Mutating an antibody Fv against a TonB C-terminal domain-containing protein

The target is the TonB C-terminal domain-containing protein from Flavipsychrobacter stenotrophus.

Target sequence (residues cited without a prefix): MKYLFLVATLTISSVASAQTTPPGGVSITQAGPKSPDSNGKTVYSFVEEMPGPSVDILEFLAKNIVYPDSARRRNIQGRVAIQFVVNEDGSLSDFKVVRGLGYGCDQEAIRVLKSMPLWKQAKQNGKAVKVLYTQPITFKLQ

Starting Fv (H: heavy chain, L: light chain, each numbered sequentially): VH: EVQLVESGGGLVKPGGSLKLSCAASGFFFDFDFMSWVRQSPEKRLEWVATIFQPGGGPYYPDSVKGRFTISRDNAKNTLYLQMSSLRSDDTAIYYCTRIFIQLPVIDYWGQGTILTVSS VL: DIVVTQSPKFMSTSAGDRVSITCKARQDIGDFLNWYQQKPGQSPKLLIYRASNRHTGVPDRFTGSGSGTDFTLTISSVQSEDVADYFCQQLNRLPQTFGAGTKLELK

In silico complex, binder last:
């Protein structure tokens, strides 16, 4: 899916307030709310040309996930959600577990994501930019 | 299996309001990109609202901006479209859709709910 | 917005015929073009994604091709269950946009 959002963040209240979506929504041709990465670089929540995997992510995950022994022994199943930055060159960084499962699943999800080929670049006004992305990953036993 | 079931359509006079609902099941609703797409009586498809992962959106085309509000309740796995200041050219079938962002594509459409705006 | 222009608007054909529907984007969209089928009384459903990839369960007679600005959906041997409206959609850039549709009927 190529999903390009452009949002001008407007606040009606205090200038020092947290980033908010303007009342009544916005046109999708403007970049969305932004925050810094671990190095202080601007990262957008969405842009005109959203990033995405360069491979079939479901196939890649199915072939590359190694179910942790501790999770398997305890019949642990569920969904992990990993947030990361998709960089201008398509590399992934700044991984954060936003919904964990524990028992090694969270670390395995990050390991597999780190092993992926470069992602398709995100672009705003034709220029490569950083985008914050959240990827859910399902752990299910047979 | 993924299911999207819309409800709340009906007959409304111009200037009126209506809220559509879409019950979602069979997937982890919280992190998926969801949209409303409408189909006019002439069969033209038009995107009218998108919401995605928490902190992103909502987004609208100029044709409905300021009149329509998309929202989601992740605890109930439900997507909403609040419509106000309705006009006759809002008459359409409204589809709840899921966007599989990794392709990207609309991979699921609901059955649709009909809005008729007429005096 | 990236306008996509679909043709023809209407097609009347015989069972077994080969038919083609075209979709032209106003600007280069790579291969980020999708095709949907809408049978009478039904909602649209995914047919082809990323220009040429058949969605699960789509018969081999449906073939998508093209890249850049020119795209084609071909049905190699039309069958009665193929009577439907067909829509192309670009998702290279937001907002997503749809072609006006092609109605396929059998004679």
């Amino acid at each position: 899916m190529k999903y390009l959002f452009l949002v001008a963040t407007l606040t009606i209240s205090s200038v020092a307030s947290a980033q908010t979506t303007p009342p009544g929504g916005v046109s999708i041709t403007q970049a969305g709310p932004k925050s810094p990465d671990s190095n202080g670089k601007t990262v957008y929540s969405f842009v005109e040309e959203m990033p995405g995997p360069s491979v079939d992510i479901l196939e890649f995950l199915a072939k590359n996930i190694v179910y942790p022994d501790s999770a398997r022994r305890r019949n642990i199943q569920g969904r992990v959600a990993i947030q990361f930055v998709v960089n201008e060159d398509g590399s992934l960084s700044d991984f954060k577990v936003v919904r964990g499962l524990g028992y090694g699943c969270d670390q395995e999800a990050i390991r597999v994501l780190k092993s992926m080929p470069l992602w398709k670049q995100a672009k705003q006004n034709g220029k490569a930019v950083k985008v914050l992305y959240t990827q859910p990953i399902t752990f299910k036993l047979q | 299996e993924v299911q999207l079931v819309e409800s709340g359509g009906g007959l409304v006079k111009p200037g009126g309001s209506l809220k559509l609902s879409c019950a979602a099941s069979g997937f982890f609703f919280d992190f998926d990109f969801m949209s409303w797409v409408r189909q006019s009586p002439e069969k033209r498809l038009e995107w009218v609202a998108t919401i995605f992962q928490p902190g992103g959106g909502p987004y609208y085309p100029d044709s409905v901006k300021g009149r329509f509000t998309i929202s989601r309740d992740n605890a109930k796995n439900t997507l909403y479209l609040q419509m106000s200041s309705l006009r006759s050219d809002d008459t359409a079938i409204y589809y709840c859709t899921r966007i599989f962002i990794q392709l990207p594509v609309i991979d699921y459409w609901g059955q649709g709910t009909i809005l008729t705006v007429s005096s | 917005d990236i306008v996509v222009t679909q043709s023809p608007k209407f097609m009347s054909t015989s069972a077994g015929d080969r038919v083609s529907i075209t979709c032209k984007a106003r600007q280069d969209i790579g291969d980020f073009l999708n095709w949907y089928q809408q049978k009478p009384g039904q909602s649209p459903k995914l047919l082809i994604y990323r220009a040429s990839n058949r969605h699960t369960g789509v018969p081999d007679r449906f073939t998508g091709s093209g890249s850049g600005t020119d795209f084609t959906l071909t049905i190699s041997s039309v069958q009665s269950e193929d009577v439907a409206d067909y829509f192309c959609q670009q998702l290279n850039r937001l907002p997503q946009t749809f072609g006006a549709g092609t109605k396929l009927e059998l004679k």

All structures and binding effects here come from computation rather than experiment.

Step 1. What does H:F28→D + H:P104→R, in CDR-H1 and CDR-H3, do to the starting design?

Prediction: The pair is expected to leave affinity about the same. H:F28 lies against target R79, and aspartate keeps that contact while adding a salt bridge. H:R104 hydrogen-bonds to the backbone of M50, where proline has no steady partner. However, the pose shifts, H:I101 leaves Y133, H:Q102 loses its hydrogen bond to Q135, and L:R50 nears the similarly charged K120. Gains and losses may cancel. The starting design remains the baseline, the best design so far.

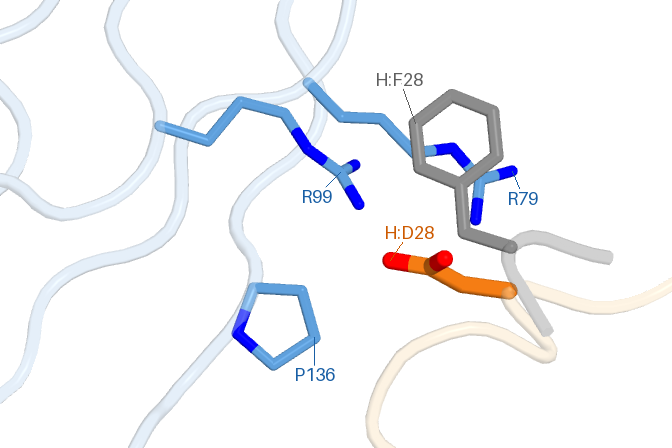
H:F28→D is shown with R79, R99 and P136, the old side chain in gray, the new one in orange and target residues in blue. Dashes in these pictures mark polar contacts in a single prediction; the discussion ignores those that don't recur across predictions.

Step 2. How does H:F52→M in CDR-H2 fare?

Prediction: This mutation is predicted to impair binding. H:F52 rests against target F46, whereas the methionine variant cannot be placed with confidence. A flexible, unbranched side chain may support the target's ring less well, though there are no new contacts to check this against. The baseline stands.

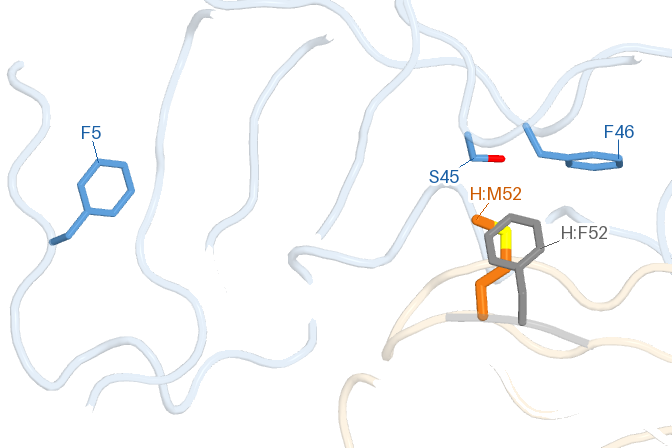
H:F52→M is shown with target F5, S45 and F46.

Step 3. What follows from H:I101→K + L:L94→R, in CDR-H3 and CDR-L3?

Prediction: The variant is far less likely to bind, by the model. In the baseline, H:I101 touches target Y133 and L:L94 touches I28, but after the change no reliable pose emerges. Putting positive charges into hydrophobic contacts is a plausible cause, although the cost cannot be assigned to either mutation alone. Neither is kept.

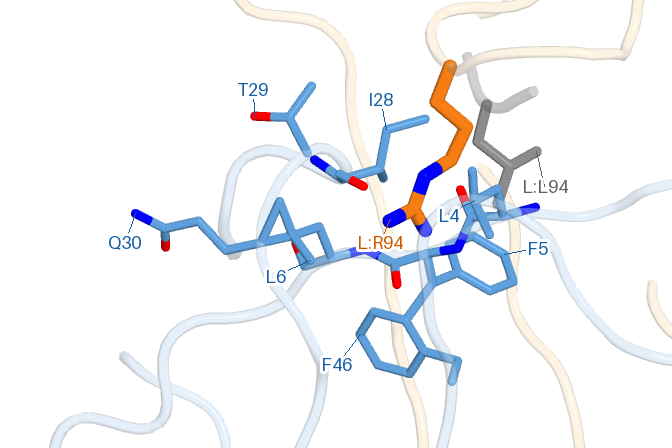
L:L94→R is shown with target residues including I28 and F46, the variant laid onto the earlier design's pose.

Step 4. What is the effect of H:G57→I in CDR-H2?

Prediction: Binding is predicted to be essentially unchanged. Glycine only grazes target T21 and F46, while isoleucine sits against V26, P33 and F46. As the pose adjusts, H:F31 gains P136 but H:F52 loses F46, so the added bulk may partly replace existing packing. H:G57 stays.

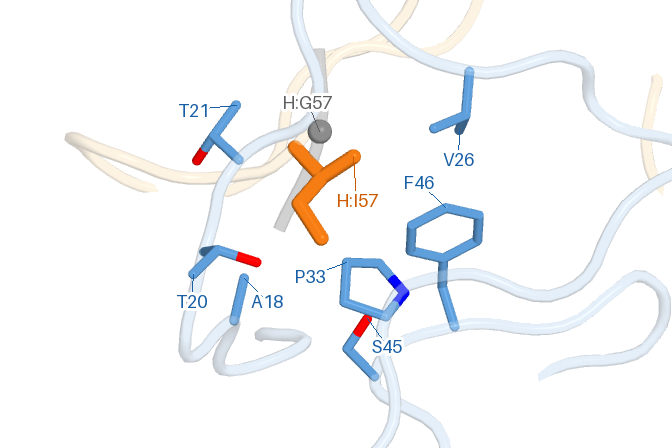
H:G57→I is shown with target residues including T21, V26, P33 and F46.

Step 5. How does the design respond to H:T50→D in CDR-H2?

Prediction: The mutation is expected to reduce affinity. H:T50 has no lasting contact with the target and the variant has no dependable pose, so contacts do not explain the result. One possibility is that a charge is poorly tolerated near the hydrophobic binding surface. Threonine is retained.

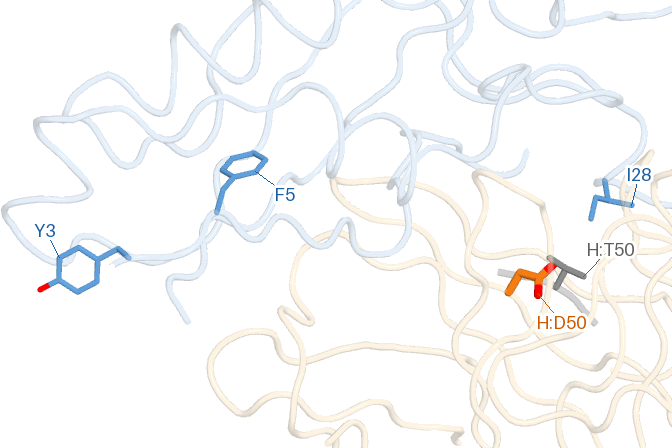
H:T50→D is shown with target Y3, F5 and I28.

Step 6. What happens with H:F33→W + L:L94→F, in CDR-H1 and CDR-L3?

Prediction: Together they are predicted to improve binding. H:F33 has no steady target partner, but the larger tryptophan reaches F46 and M50. L:F94 trades leucine's contact with I28 for those same residues, and its backbone hydrogen-bonds to the backbone of E48. In the shifted pose H:F31 gains contact with R99, while H:Q53 loses its hydrogen bond to the T134 backbone and H:I101 leaves Y133.

Enclosing F46 and M50 with rings from both chains probably outweighs those losses, though neither mutation is tested alone. Both enter the new baseline.

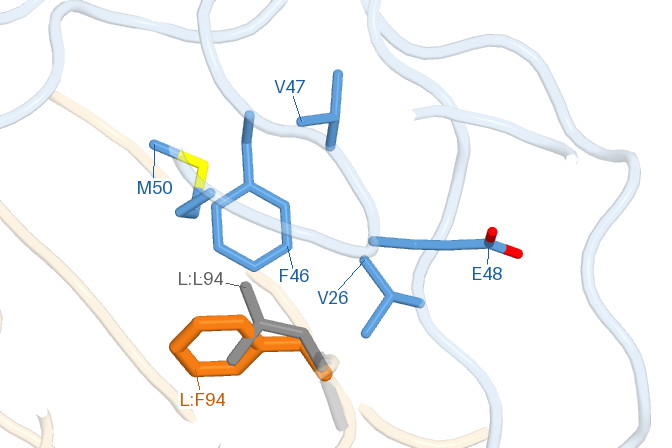
L:L94→F is shown with target V26, F46, V47, E48 and M50, the old binder laid onto the new pose.

Step 7. What does H:F52→V do on this baseline?

Prediction: The variant is about as likely to bind, by the model. Phenylalanine lies against target F46, which the shorter valine only brushes in an altered pose. With H:W33 and L:F94 now covering F46, a ring at this position may be dispensable. The mutation is not carried forward.

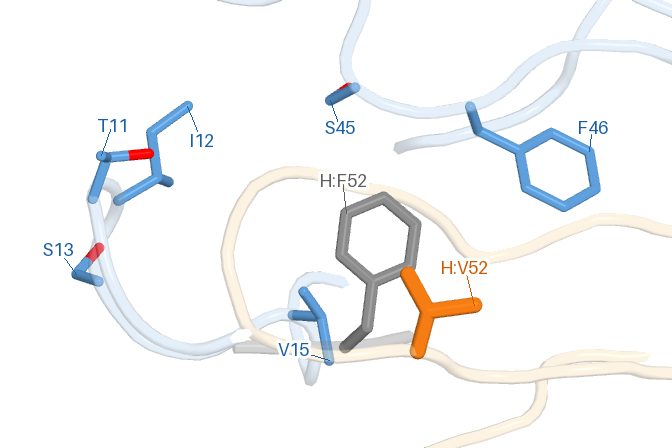
H:F52→V is shown with target residues including S45 and F46.

Step 8. How does H:F31→N in CDR-H1 affect the design?

Prediction: It is expected to reduce affinity sharply. H:F31 lies across A81, R99 and P136 on the target's strands, and with asparagine no trustworthy pose is found. A small polar amide probably cannot replace a broad ring against alanine, proline and the aliphatic stem of arginine. The baseline keeps H:F31.

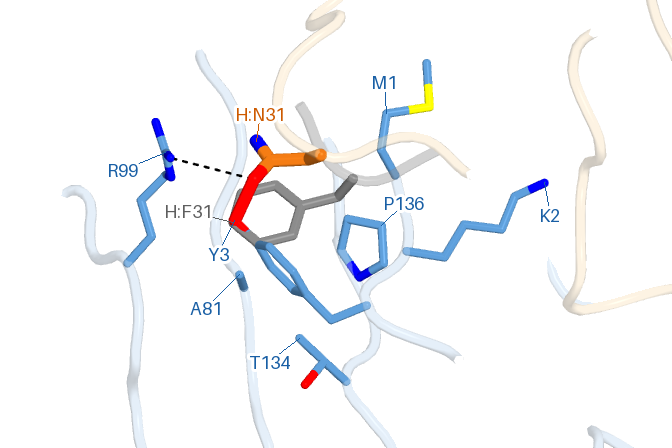
H:F31→N is shown with target residues including A81, R99, T134 and P136.

Step 9. What comes of H:L103→Y in CDR-H3?

Prediction: This mutation is expected to enhance affinity. Leucine makes no consistent target contact, whereas tyrosine leans on the loop residue D56 and hydrogen-bonds to it. The pose also moves so that H:F100 meets I57 in the adjoining helix. Tyrosine seems to offer both the reach and the hydrogen-bond donor that suit an aspartate. H:Y103 joins the baseline.

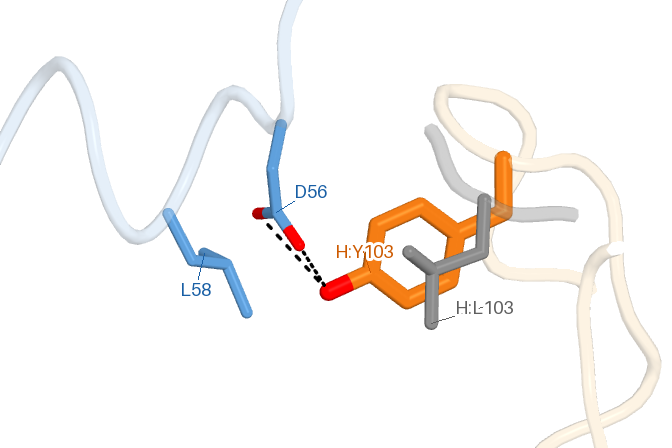
H:L103→Y is shown with target D56 and L58.

Step 10. What is the outcome of L:F32→Y in CDR-L1?

Prediction: Little change in affinity is expected. Either ring rests against target K120, and the added hydroxyl finds no new partner, which suggests that the ring is what matters here. The pose shifts and L:P95 loses contact with V26. The baseline is unchanged.

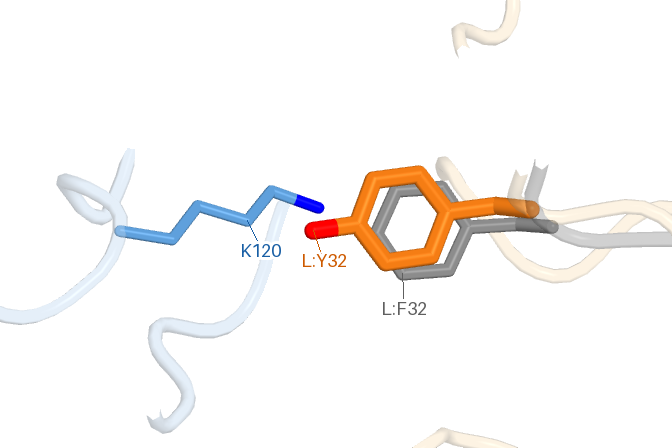
L:F32→Y is shown with target K120.

Step 11. How does H:F52→L compare with the baseline?

Prediction: The leucine variant is more likely to bind, by the model. Like phenylalanine, it contacts target F46. In the adjusted pose H:Y59 meets V26 and the framework residue H:Y60 meets G24 and G25, while L:P95 parts from V26.

Leucine may be compact enough to let these neighbors settle against the target loop, while reaching farther than valine and being less flexible than methionine. That comparison is tentative, since those mutations belong to earlier baselines. H:L52 is carried forward.

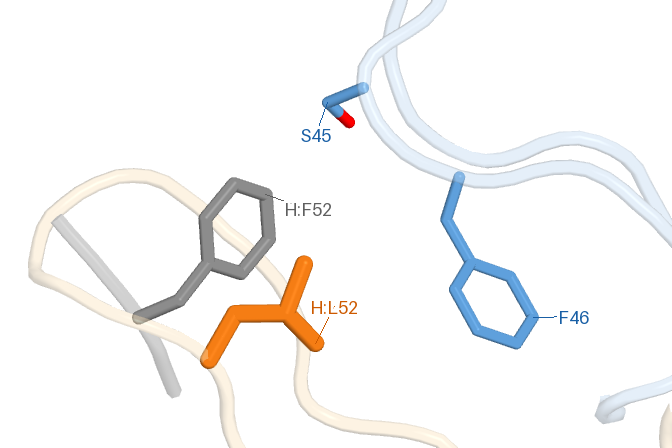
H:F52→L is shown with target S45 and F46.

Step 12. What does L:F94→Y in CDR-L3 do?

Prediction: It is predicted to impair binding severely. L:F94 now nestles among target I28, F46 and M50. Tyrosine preserves the backbone hydrogen bond with E48 but loses all of that packing. The pose moves, breaking the salt bridge from H:D32 to R79 and separating H:Y59 from target G32. This nonpolar site probably has neither room nor a partner for a hydroxyl. L:F94 stays.

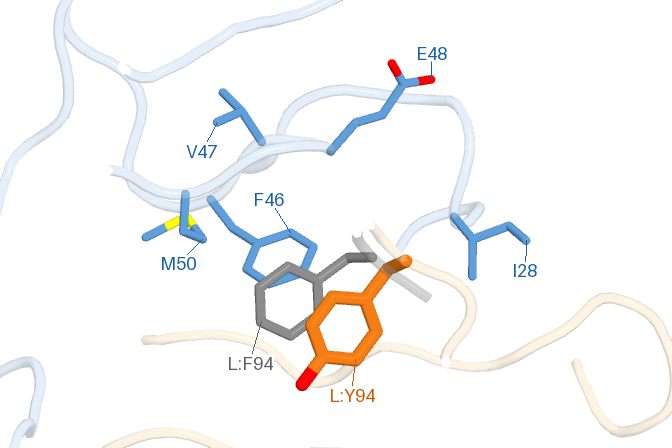
L:F94→Y is shown with target I28, F46, V47, E48 and M50.

Step 13. What results from H:Q102→G in CDR-H3?

Prediction: The mutation is expected to reduce affinity greatly. Glutamine fits against target P53, I57 and Q135 and hydrogen-bonds to Q135, while glycine merely skims P53. The change removes a side chain spanning loop, helix and strand residues, which probably explains the cost, and it may also loosen CDR-H3. The baseline retains H:Q102.

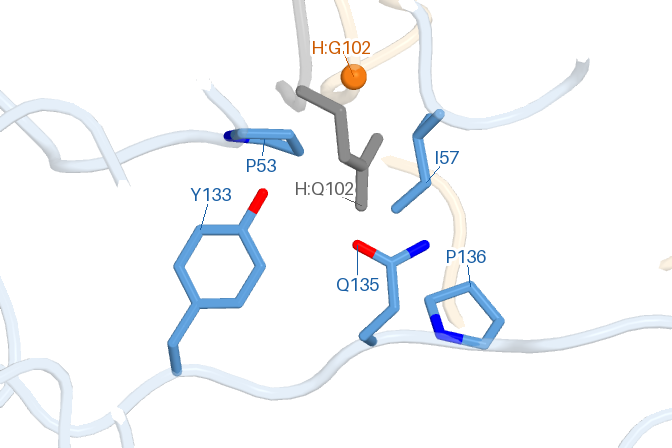
H:Q102→G is shown with target P53, I57, Y133, Q135 and P136.

Step 14. How does H:Y59→F in CDR-H2 fare?

Prediction: The variant is less likely to bind, by the model. Tyrosine touches target V26, G32 and F46, but phenylalanine holds only F46, and H:Y60 slips away from G24 as the pose changes. No hydrogen bond to the target is evident for the hydroxyl, so it may instead help position the ring along the loop. H:Y59 remains.

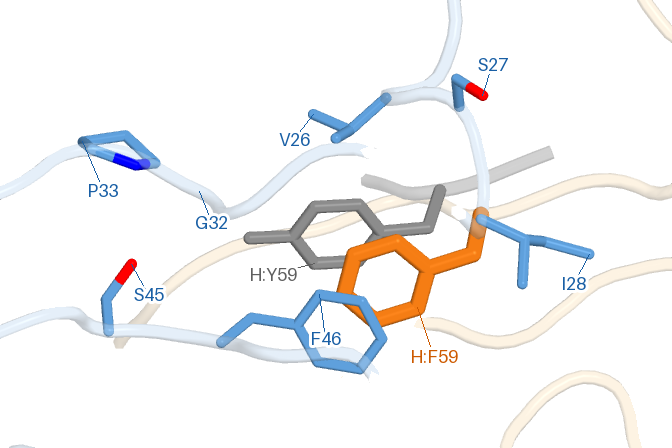
H:Y59→F is shown with target residues including V26, G32 and F46.

Step 15. What is the effect of H:Y103→F in CDR-H3?

Prediction: This mutation is predicted to impair binding. The ring still lies against target D56, but the hydrogen bond is gone. In the shifted pose H:Q102 loses its packing against Q135, and new contacts with target L10, I12 and S13 apparently do not compensate. Since both leucine and phenylalanine fall short of tyrosine, the hydroxyl's bond to D56 is the likely advantage. H:Y103 is kept.

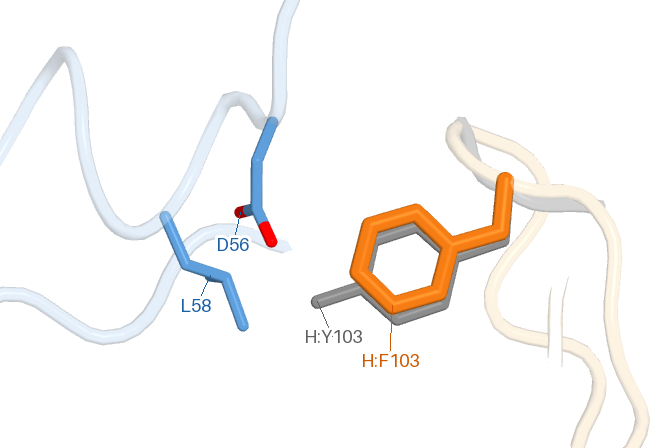
H:Y103→F is shown with target D56 and L58.

The best design overall is the baseline from step 11, carrying H:F33→W + H:F52→L + H:L103→Y + L:L94→F. By the model it is far more likely to bind than the starting design, and its interface is predicted with moderate confidence.

Final sequence: VH: EVQLVESGGGLVKPGGSLKLSCAASGFFFDFDWMSWVRQSPEKRLEWVATILQPGGGPYYPDSVKGRFTISRDNAKNTLYLQMSSLRSDDTAIYYCTRIFIQYPVIDYWGQGTILTVSS VL: DIVVTQSPKFMSTSAGDRVSITCKARQDIGDFLNWYQQKPGQSPKLLIYRASNRHTGVPDRFTGSGSGTDFTLTISSVQSEDVADYFCQQLNRFPQTFGAGTKLELK

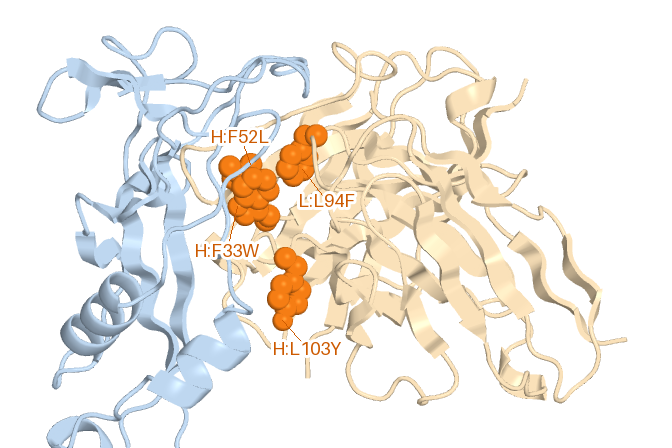
The whole final complex is shown with the target in pale blue, the binder in pale orange and the side chains that differ from the start as orange spheres.

Against this target, the predictions favor a hydrophobic cluster around F46 and M50, built from H:W33 and L:F94 together, with a medium-sized, branched H:L52 beside F46. They also favor a ring at H:F31 against the target's strands, tyrosine at H:Y59 along the loop containing V26, and side chains that both pack and hydrogen-bond in CDR-H3: H:Q102 for Q135 and H:Y103 for D56. Salt bridges from H:D30 to R99, H:D32 to R79 and L:R93 to E48 also appear in the modelled interface, although no step mutates these residues.

The predictions disfavor adding a hydroxyl at L:F94, removing one from H:Y59 or H:Y103, and shrinking H:F31 to asparagine or H:Q102 to glycine. On the starting design they also disfavor H:F52→M and the charges brought by H:T50→D or H:I101→K + L:L94→R. Extra contacts, such as those from H:G57→I, need not raise predicted affinity when others are lost in exchange.